# Substitutions in a minibinder against RNA polymerase sigma-70 factor

The target was RNA polymerase sigma-70 factor.

Target sequence: MKINLSDEELLLRLQQGDIQAYNEIFNRYWKKLYGIAYNRLRTKEASEDVVQDILVSLWTRREELKVVNLSYYLGTSIRYAVFRQLNKLHEKIQVDTKILQADTSLSEPEEFQLMDYHILKQYLNKEVNKLPEKCQIVFKYSRDQHLSNKKIAEIMNLSEKTVEAHITKALKHLKVALKGFFLLILPFLYS

Starting binder sequence: MSEEEKKEKEIINEKIDEVKYLIEEGGPENLEEAAKIISDLLRRLSVYPFPEERDEFIDAILKLP

Co-folded model of the target and the binder:
């Protein structure tokens, strides 16, 4: 390839549909992105698939993307895609079909940000399901319906102190789960 | 260090302080809000350019209650 353009110039041309600019971006970044993916996935096929999906998405969404820094965009995209691949594999052991309903548009930065919270929210909901049954019910009344402890106590025929204990137990569990999620993501911050 | 990088450091520190406040106040709604902020922190840290400062932020987050 004989083009010696900056990433910024390549992005401008890409947005205009210049296939040669796309090919230069592909050639410039393929090996780096593959190395990042392989360091964590350790599987040639999965790593190639993730990198290909990101680069194909860059082309197909070239007019929509508001990319300021190409290297940051691609780096963020590959780390997120790797995280999803590993998180999906981890949840497969526990037999969970809810991920099949998730939005798969992973290459957009704005969707990437929204999916990070959606993934964490799904993770925390699964951790709620590990709580004892009454604890789950009390917590869901408080979180989802915004009921006071007094009202929950009336509905469930429990004392307010018992309701408080259930909420405290649930919050303690979920705080640990939240910290665990952060620890799960830490390896992906180090590439 | 650019002005954008100084602002990003301030934003990250403010978000860490906000998470601390929400966790200490407690309750299901505050926990949900803390989770949203933690998701945003993870995104910002994944692209943070200075490894030593990133590690300091990670340590601060891990020390939260």
């Amino acid at each position: 390839m004989k083009i010696n353009l900056s990433d910024e110039e390549l992005l401008l041309r890409l947005q205009q549909g210049d296939i040669q600019a796309y090919n230069e971006i592909f050639n410039r970044y393929w090996k780096k992105l593959y190395g990042i993916a392989y360091n964590r996935l350790r599987t040639k096929e999965a790593s190639e698939d993730v990198v290909q999906d990101i680069l194909v998405s860059l082309w197909t969404r070239r007019e929509e993307l508001k990319v300021v820094n190409l290297s940051y965009y691609l780096g963020t995209s590959i780390r997120y895609a790797v995280f999803r691949q590993l998180n999906k594999l981890h949840e497969k052991i526990q037999v969970d079909t809810k991920i099949l309903q998730a939005d798969t548009s992973l290459s957009e930065p704005e969707e990437f940000q929204l999916m990070d919270y959606h993934i964490l929210k799904q993770y925390l909901n699964k951790e709620v399901n590990k709580l004892p049954e009454k604890c789950q019910i009390v917590f869901k009344y408080s979180r989802d319906q915004h009921l006071s402890n007094k009202k929950i106590a009336e509905i469930m025929n429990l004392s307010e102190k018992t309701v408080e204990a259930h909420i405290t137990k649930a919050l303690k569990h979920l705080k640990v789960a939240l910290k665990g999620f952060f620890l799960l993501i830490l390896p992906f911050l180090y590439s | 260090m650019s002005e954008e990088e100084k602002k990003e450091k301030e934003i990250i520190n403010e978000k860490i302080d906000e998470v601390k406040y929400l966790i200490e106040e407690g309750g299901p709604e505050n926990l949900e809000e803390a989770a949203k902020i933690i998701s945003d922190l993870l995104r910002r840290l994944s692209v943070y350019p200075f490894p030593e400062e990133r590690d300091e932020f990670i340590d601060a987050i891990l020390k939260l209650p």

All structures and binding effects described here were predicted, not measured, and may be mistaken.

## Candidate 1: R43H and D55N

R43H with D55N gave a large predicted loss against the starting design, which served as the baseline. The binder's Asp55, in helix 3, had hydrogen-bonded to target Tyr190, while Arg43 in helix 2 had only grazed the target. Neutral asparagine may have been a poorer partner for the tyrosine hydroxyl, but the candidate could not be placed reliably enough to check.

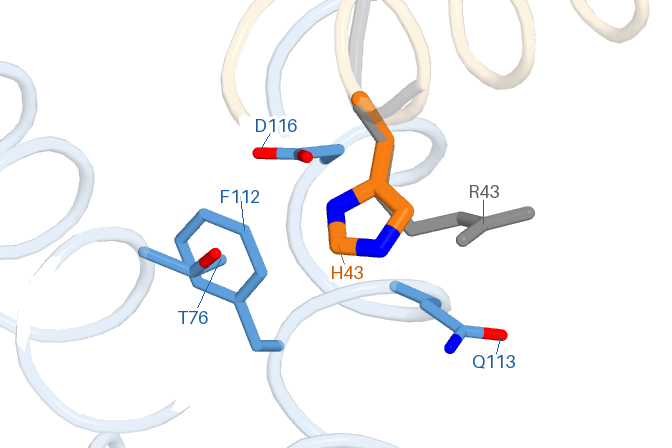
R43H is shown with the old side chain in gray, the new one in orange, and target Thr76, Phe112, Gln113 and Asp116 in blue. These views use one predicted model apiece and draw its polar contacts as dashes; the text follows the consensus of the predictions, so the two can differ.

## Candidate 2: S46E and P65A

Predicted affinity was much lower with S46E and P65A. Binder Ser46 in helix 2 had brushed target Thr76, Arg79 and Leu189, and the binder's terminal Pro65 had brushed target Lys179. Such light contacts did not explain the loss, and the new binding position was uncertain.

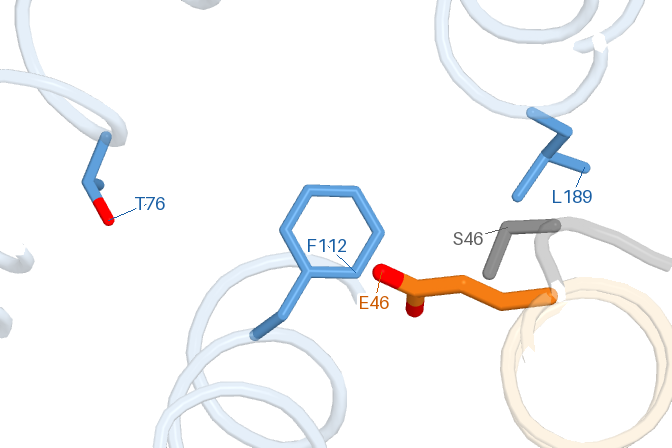
S46E is shown with target Thr76, Phe112 and Leu189.

## Candidate 3: I23V and I61R

Combining I23V and I61R produced a large predicted loss. Binder Ile23 in helix 1 had rested against target Lys175, and binder Ile61 in helix 3 against target Phe182. No dependable complex emerged, but valine offered less reach, and arginine put a charge where a nonpolar side chain had met an aromatic ring. Either could have hurt.

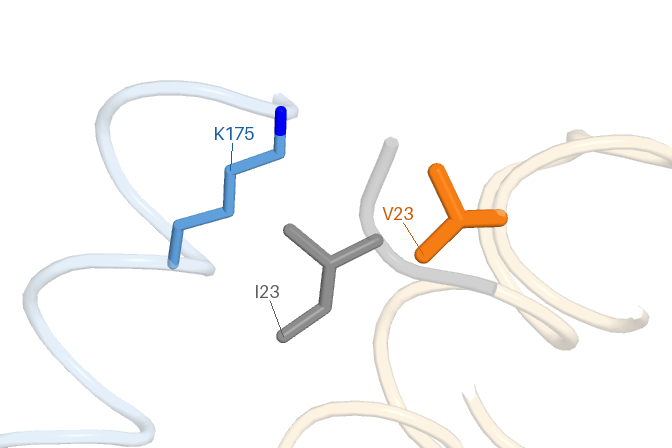
I23V is shown beside target Lys175.

## Candidate 4: L42N and D55Y

L42N and D55Y left predicted affinity far lower. Binder Leu42 in helix 2 had nestled among target Phe181, Phe182 and Ile185, a greasy patch probably ill suited to polar asparagine. D55Y also removed the carboxylate that had bonded to target Tyr190. The new contacts could not be established.

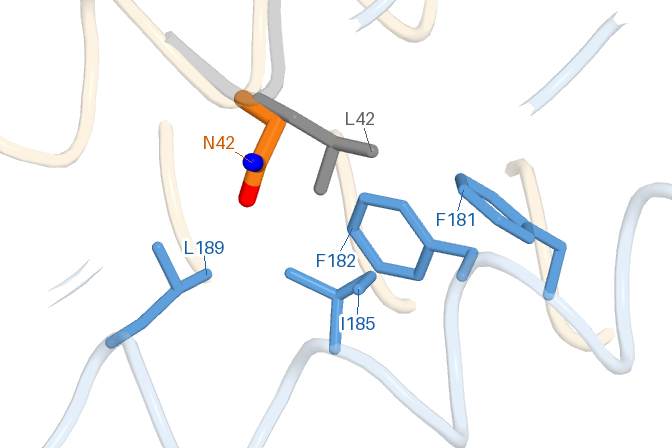
L42N appears with target Phe181, Phe182, Ile185 and Leu189.

## Candidate 5: K36P and L64V

A large predicted loss followed K36P and L64V. Binder Lys36 had lain against target Tyr117, and binder Leu64 had hydrogen-bonded to target Lys179 through its backbone, as valine could in principle also do. Proline lacks an amide hydrogen and may have disrupted helix 2, although there was no trustworthy model to confirm this.

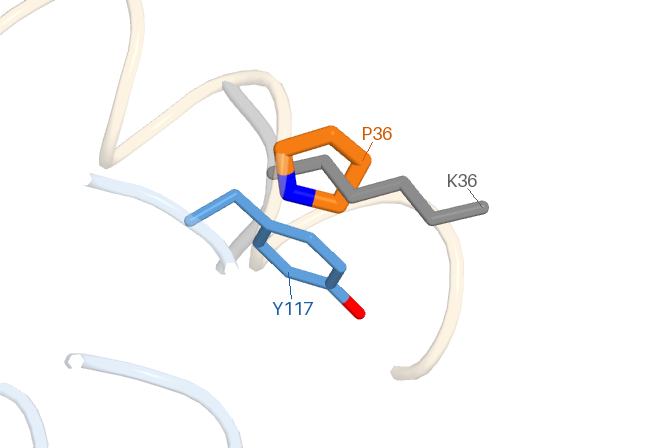
K36P is drawn next to target Tyr117.

## Candidate 6: K36V and I38M

With K36V and I38M, predicted affinity was lower. In the binder's helix 2, Lys36 had contacted target Tyr117 and Ile38 had contacted target Leu178. The new arrangement was uncertain. Valine is short and less suited to helices, while methionine is more flexible than isoleucine, so either might have loosened the fit.

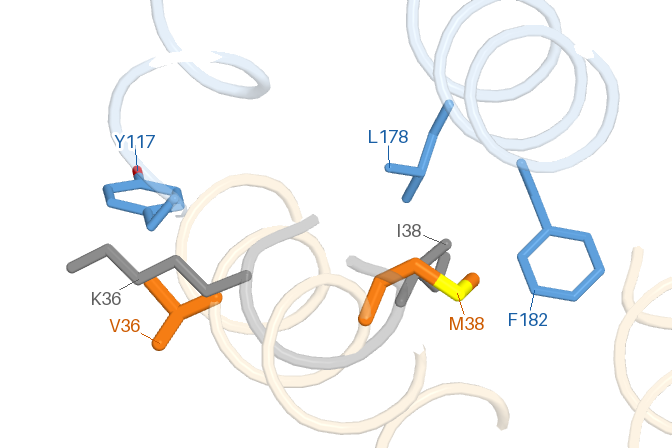
I38M and K36V are shown with target Tyr117, Leu178 and Phe182.

## Candidate 7: L31F and L45N

Pairing L31F with L45N brought a large predicted loss. Toward opposite ends of the binder's helix 2, Leu31 had met target Leu171 and Leu174, and Leu45 had met target Leu189. One substitution enlarged a nonpolar side chain and the other made one polar. Their effects could not be separated, and no reliable complex was obtained.

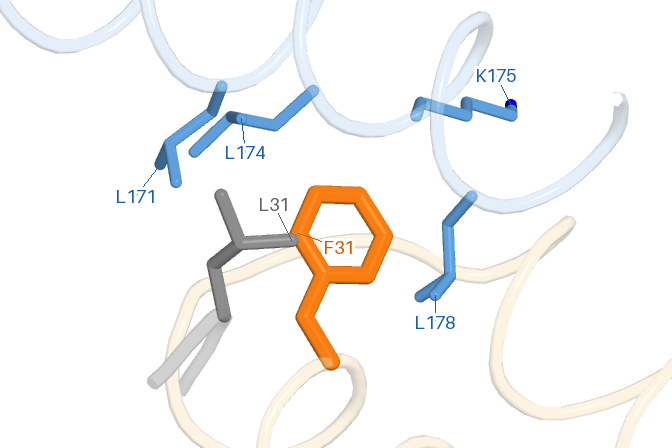
L31F appears among target Leu171, Leu174, Lys175 and Leu178.

## Candidate 8: S39T and L62F

Predicted affinity was far lower after S39T and L62F. Binder Ser39 had sat against target Tyr117. Binder Leu62, at the end of helix 3, had touched target Phe182 and Leu183 and made a backbone hydrogen bond to target Lys179. Added bulk might have crowded either site, though the candidate's placement was unresolved.

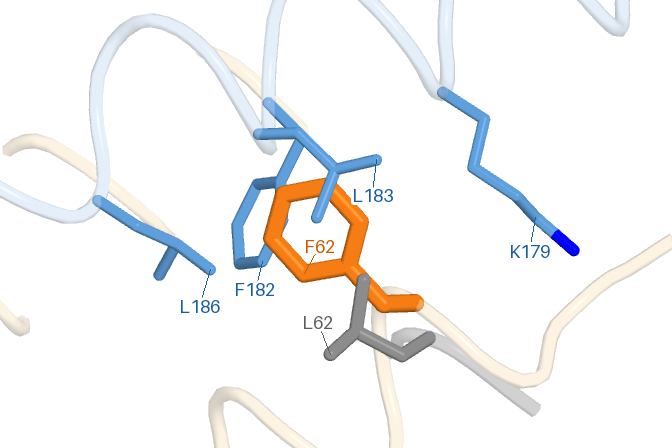
L62F is shown with target Lys179, Phe182, Leu183 and Leu186.

## Candidate 9: I38M and R54F

I38M and R54F together gave a predicted loss. Binder Arg54 in helix 3 had leaned on target Tyr190 and hydrogen-bonded to the backbone of target Leu189, a bond that a phenylalanine side chain cannot make. Methionine may also have fitted target Leu178 less well, but neither idea could be checked against a dependable complex.

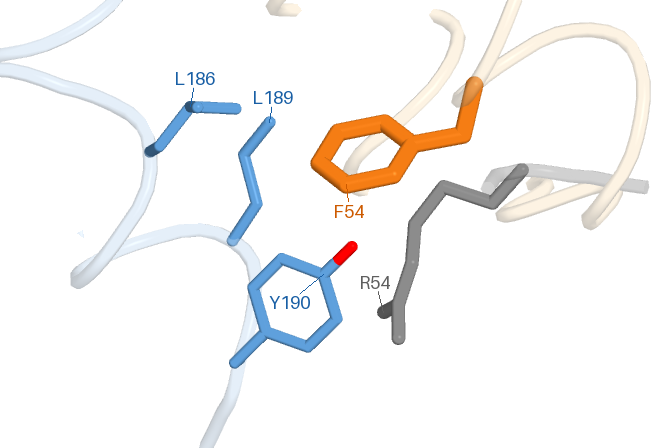
R54F is drawn with target Leu186, Leu189 and Tyr190.

## Candidate 10: L31V and E32Q

L31V with E32Q lowered predicted affinity. Binder Val31 kept target Leu171 but no longer reached target Leu174. Binder Gln32 settled against target Arg143, which the glutamate had only grazed. Reduced nonpolar contact was a plausible cause, as was the removal of a negative charge near target Lys121 and Arg143.

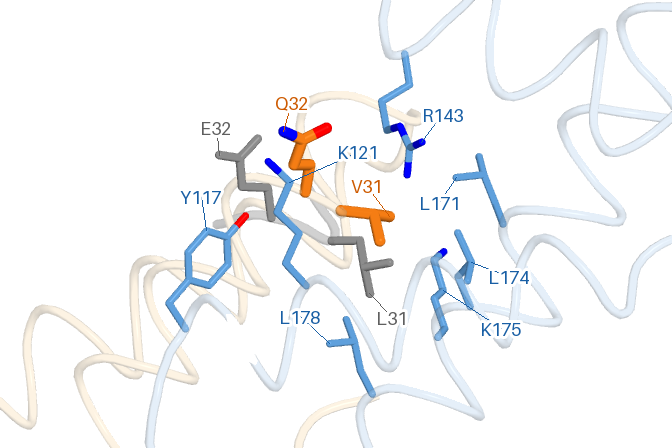
L31V and E32Q are shown with target residues including Lys121, Arg143, Leu171 and Leu174.

## Candidate 11: P28V and L31F

P28V and L31F produced a large predicted gain, and this candidate became the baseline. Early in helix 2, binder Val28 kept the proline's contacts with target Phe139 and Arg143 and added target Ser142 and Ile167. Binder Phe31 retained target Leu171 and Leu174 while reaching target Leu124, Lys175 and Leu178.

Fuller packing in this largely nonpolar region apparently outweighed the lost hydrogen bond between binder Glu29 and target His146, and the lost contact between binder Ala35 and target Leu120. Neither substitution could take sole credit. L31F had also appeared in candidate 7, suggesting that L45N was harmful there or that the ring needed Val28 nearby.

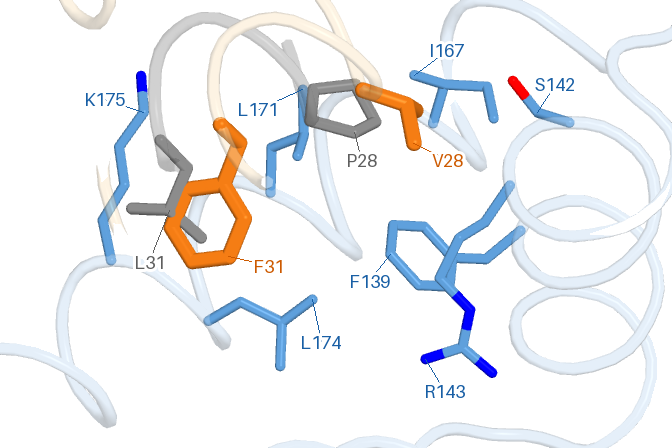
P28V and L31F appear with target Phe139, Ser142, Arg143, Ile167, Leu171, Leu174 and Lys175.

## Candidate 12: F31L and S46K

Against the new baseline, F31L and S46K gave a large predicted loss. Returning binder position 31 to leucine gave up target Leu124, Lys175 and Leu178. The binder shifted, and its Lys46 touched target Met115 and hydrogen-bonded to target Phe188 and Ser191. The result fitted an important role for Phe31, although the lysine could also have contributed to the loss.

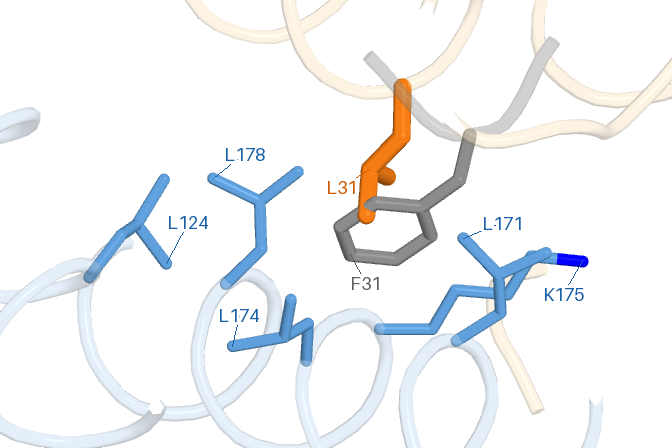
F31L is shown among target Leu124, Leu171, Leu174, Lys175 and Leu178.

## Candidate 13: E29F and F31W

Predicted affinity was much lower with E29F and F31W. Binder position 29 only skimmed the target before and after. Binder Trp31 reached target Val128, Phe139 and Arg143 but left target Leu171, Lys175 and Leu178. The larger ring perhaps could not sit where phenylalanine had, and binder Phe29 gained little contact in exchange for the lost charge.

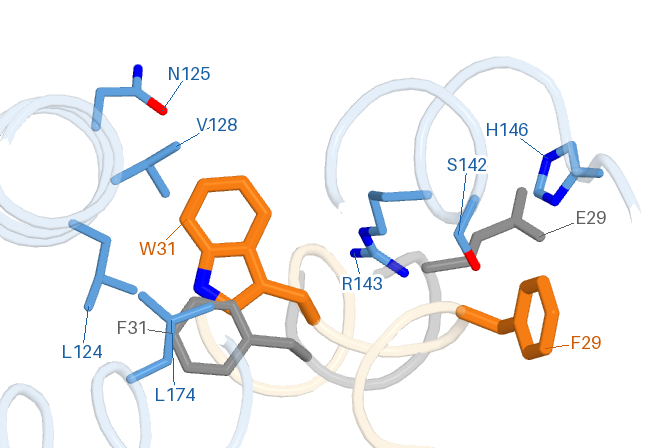
F31W and E29F are drawn with target residues including Leu124, Val128, Arg143, His146 and Leu174.

## Candidate 14: R43W and I61F

R43W plus I61F led to a predicted loss. Binder Arg43 had lain against target Phe112 in this baseline, whereas tryptophan found no lasting partner. Binder Phe61 still touched target Phe182, but binder Leu62 no longer did, possibly because the new ring crowded its neighbor away.

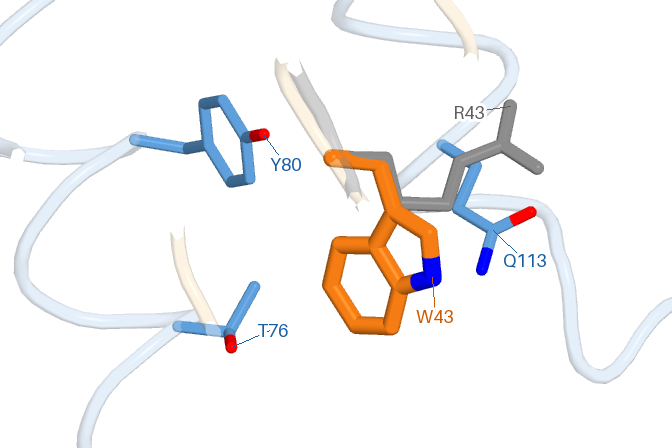
R43W appears with target Thr76, Tyr80 and Gln113.

## Candidate 15: V28L and S46R

The candidate carrying V28L and S46R had lower predicted affinity. Binder Leu28 kept target Phe139, Ser142 and Arg143 but lost target Ile167, suggesting that valine's compact shape fitted better. Binder position 46 also traded a backbone hydrogen bond to target Arg40 for contact with target Leu189, so the cause remained ambiguous.

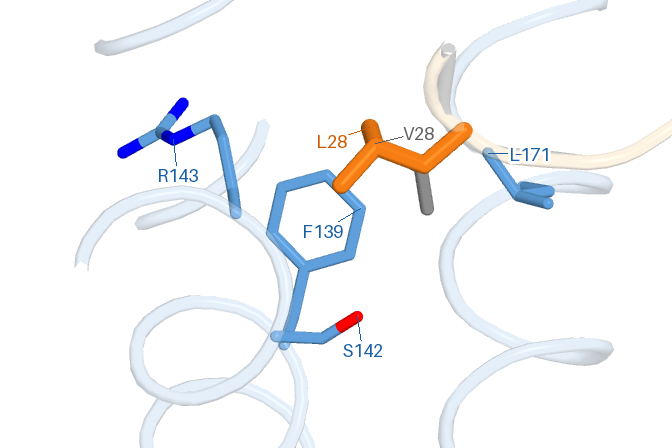
V28L is shown with target Phe139, Ser142, Arg143 and Leu171.

## Candidate 16: E5L and I38N

E5L and I38N resulted in a large predicted loss. Binder Glu5 in helix 1 had touched target Tyr80, and binder Ile38 had rested on target Leu178. The candidate had no clear binding position. Burying a polar amide against leucine was a likely problem, since it would shed water without gaining a side-chain hydrogen bond.

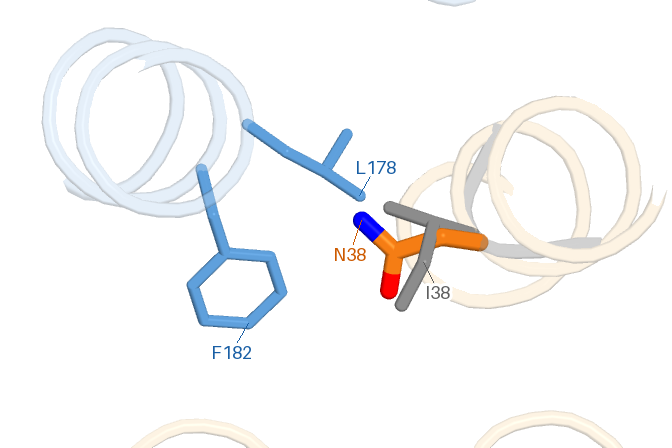
I38N is drawn beside target Leu178 and Phe182.

## Candidate 17: E5I and F57L

Predicted affinity was higher with E5I and F57L, and both were carried into the baseline. In helix 3, binder Leu57 reached target Phe182, whereas Phe57 had made no consistent target contact. Binder Ile5 gave up the glutamate's contact with target Tyr80.

The binder also shifted. Its Ile38 gained target Leu120 and Phe182, and its Leu45 formed a backbone hydrogen bond to target Tyr72. Among the contacts lost were binder Phe31 with target Leu178 and binder Leu42 with target Phe181. Closer packing around target Phe182 may have supplied the gain, but neither substitution was tested alone.

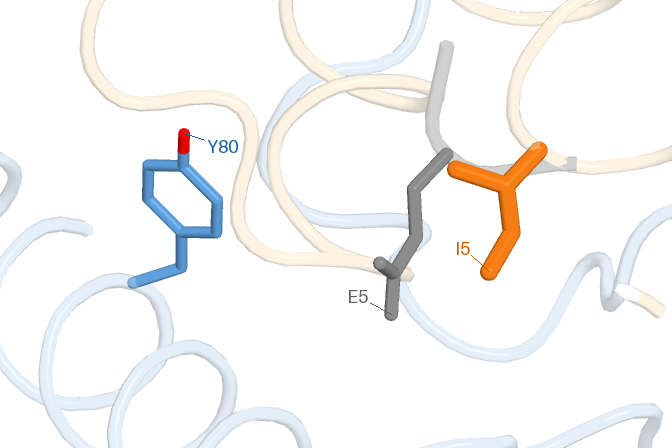
E5I is shown with target Tyr80.

## Candidate 18: L42I and D59P

A large predicted loss came with L42I and D59P. Binder position 42 kept target Phe182 and Ile185 but exchanged target Met115 for Phe181. Binder position 59 had no stable target contact either way, yet proline may have distorted helix 3. The binder moved, its Ile38 lost target Leu120 and Phe182, and its Glu32 lost a hydrogen bond to target Tyr117.

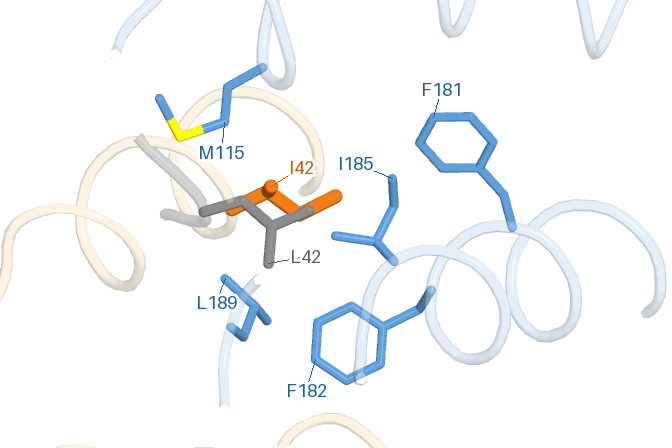
L42I appears with target Met115, Phe181, Phe182, Ile185 and Leu189.

## The final design

Candidate 17 was the best overall. It carried E5I, P28V, L31F and F57L, and its predicted affinity was far higher than that of the starting design.

Final binder sequence: MSEEIKKEKEIINEKIDEVKYLIEEGGVENFEEAAKIISDLLRRLSVYPFPEERDELIDAILKLP

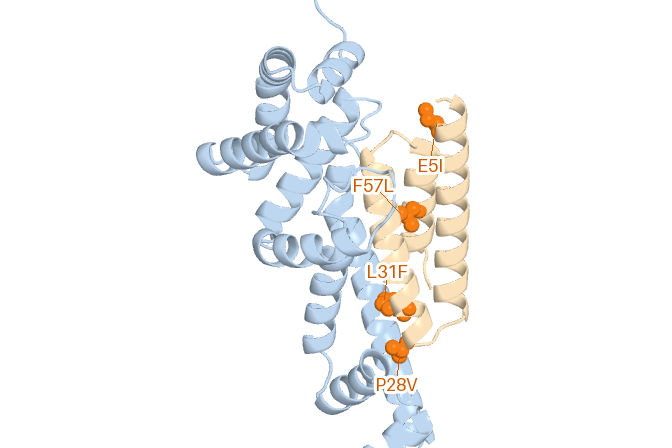
The whole final complex is shown with the target in pale blue, the binder in pale orange, and side chains that differ from the start as orange spheres.

## What this target wanted from a binder

The predictions favored well-fitted nonpolar side chains on binder helices 2 and 3, although paired substitutions made each positional preference an inference. At one end of the interface, they favored compact Val28 against target Phe139 and Ile167, together with Phe31 among target Leu124, Leu171 and Leu174. Candidates with leucine at binder position 28, or valine, leucine or tryptophan at 31, fared worse.

A second cluster surrounded target Phe182, where the favored binder offered aliphatic Ile38, Leu42, Leu57, Ile58 and Ile61, with Leu62 alongside on target Leu183. Polar residues bordered these clusters: binder Glu32, Lys36 and Ser39 met target Tyr117, and binder Arg54 and Asp55 met target Tyr190, with each acidic residue hydrogen-bonding to its tyrosine.

The predictions disfavored candidates with polar or charged residues at binder positions 38, 42, 45 or 61, long charged residues at 46, or aromatic rings at 54, 55, 61 or 62. They also disfavored those that put proline within the contacting helices, even at a position that did not itself touch the target.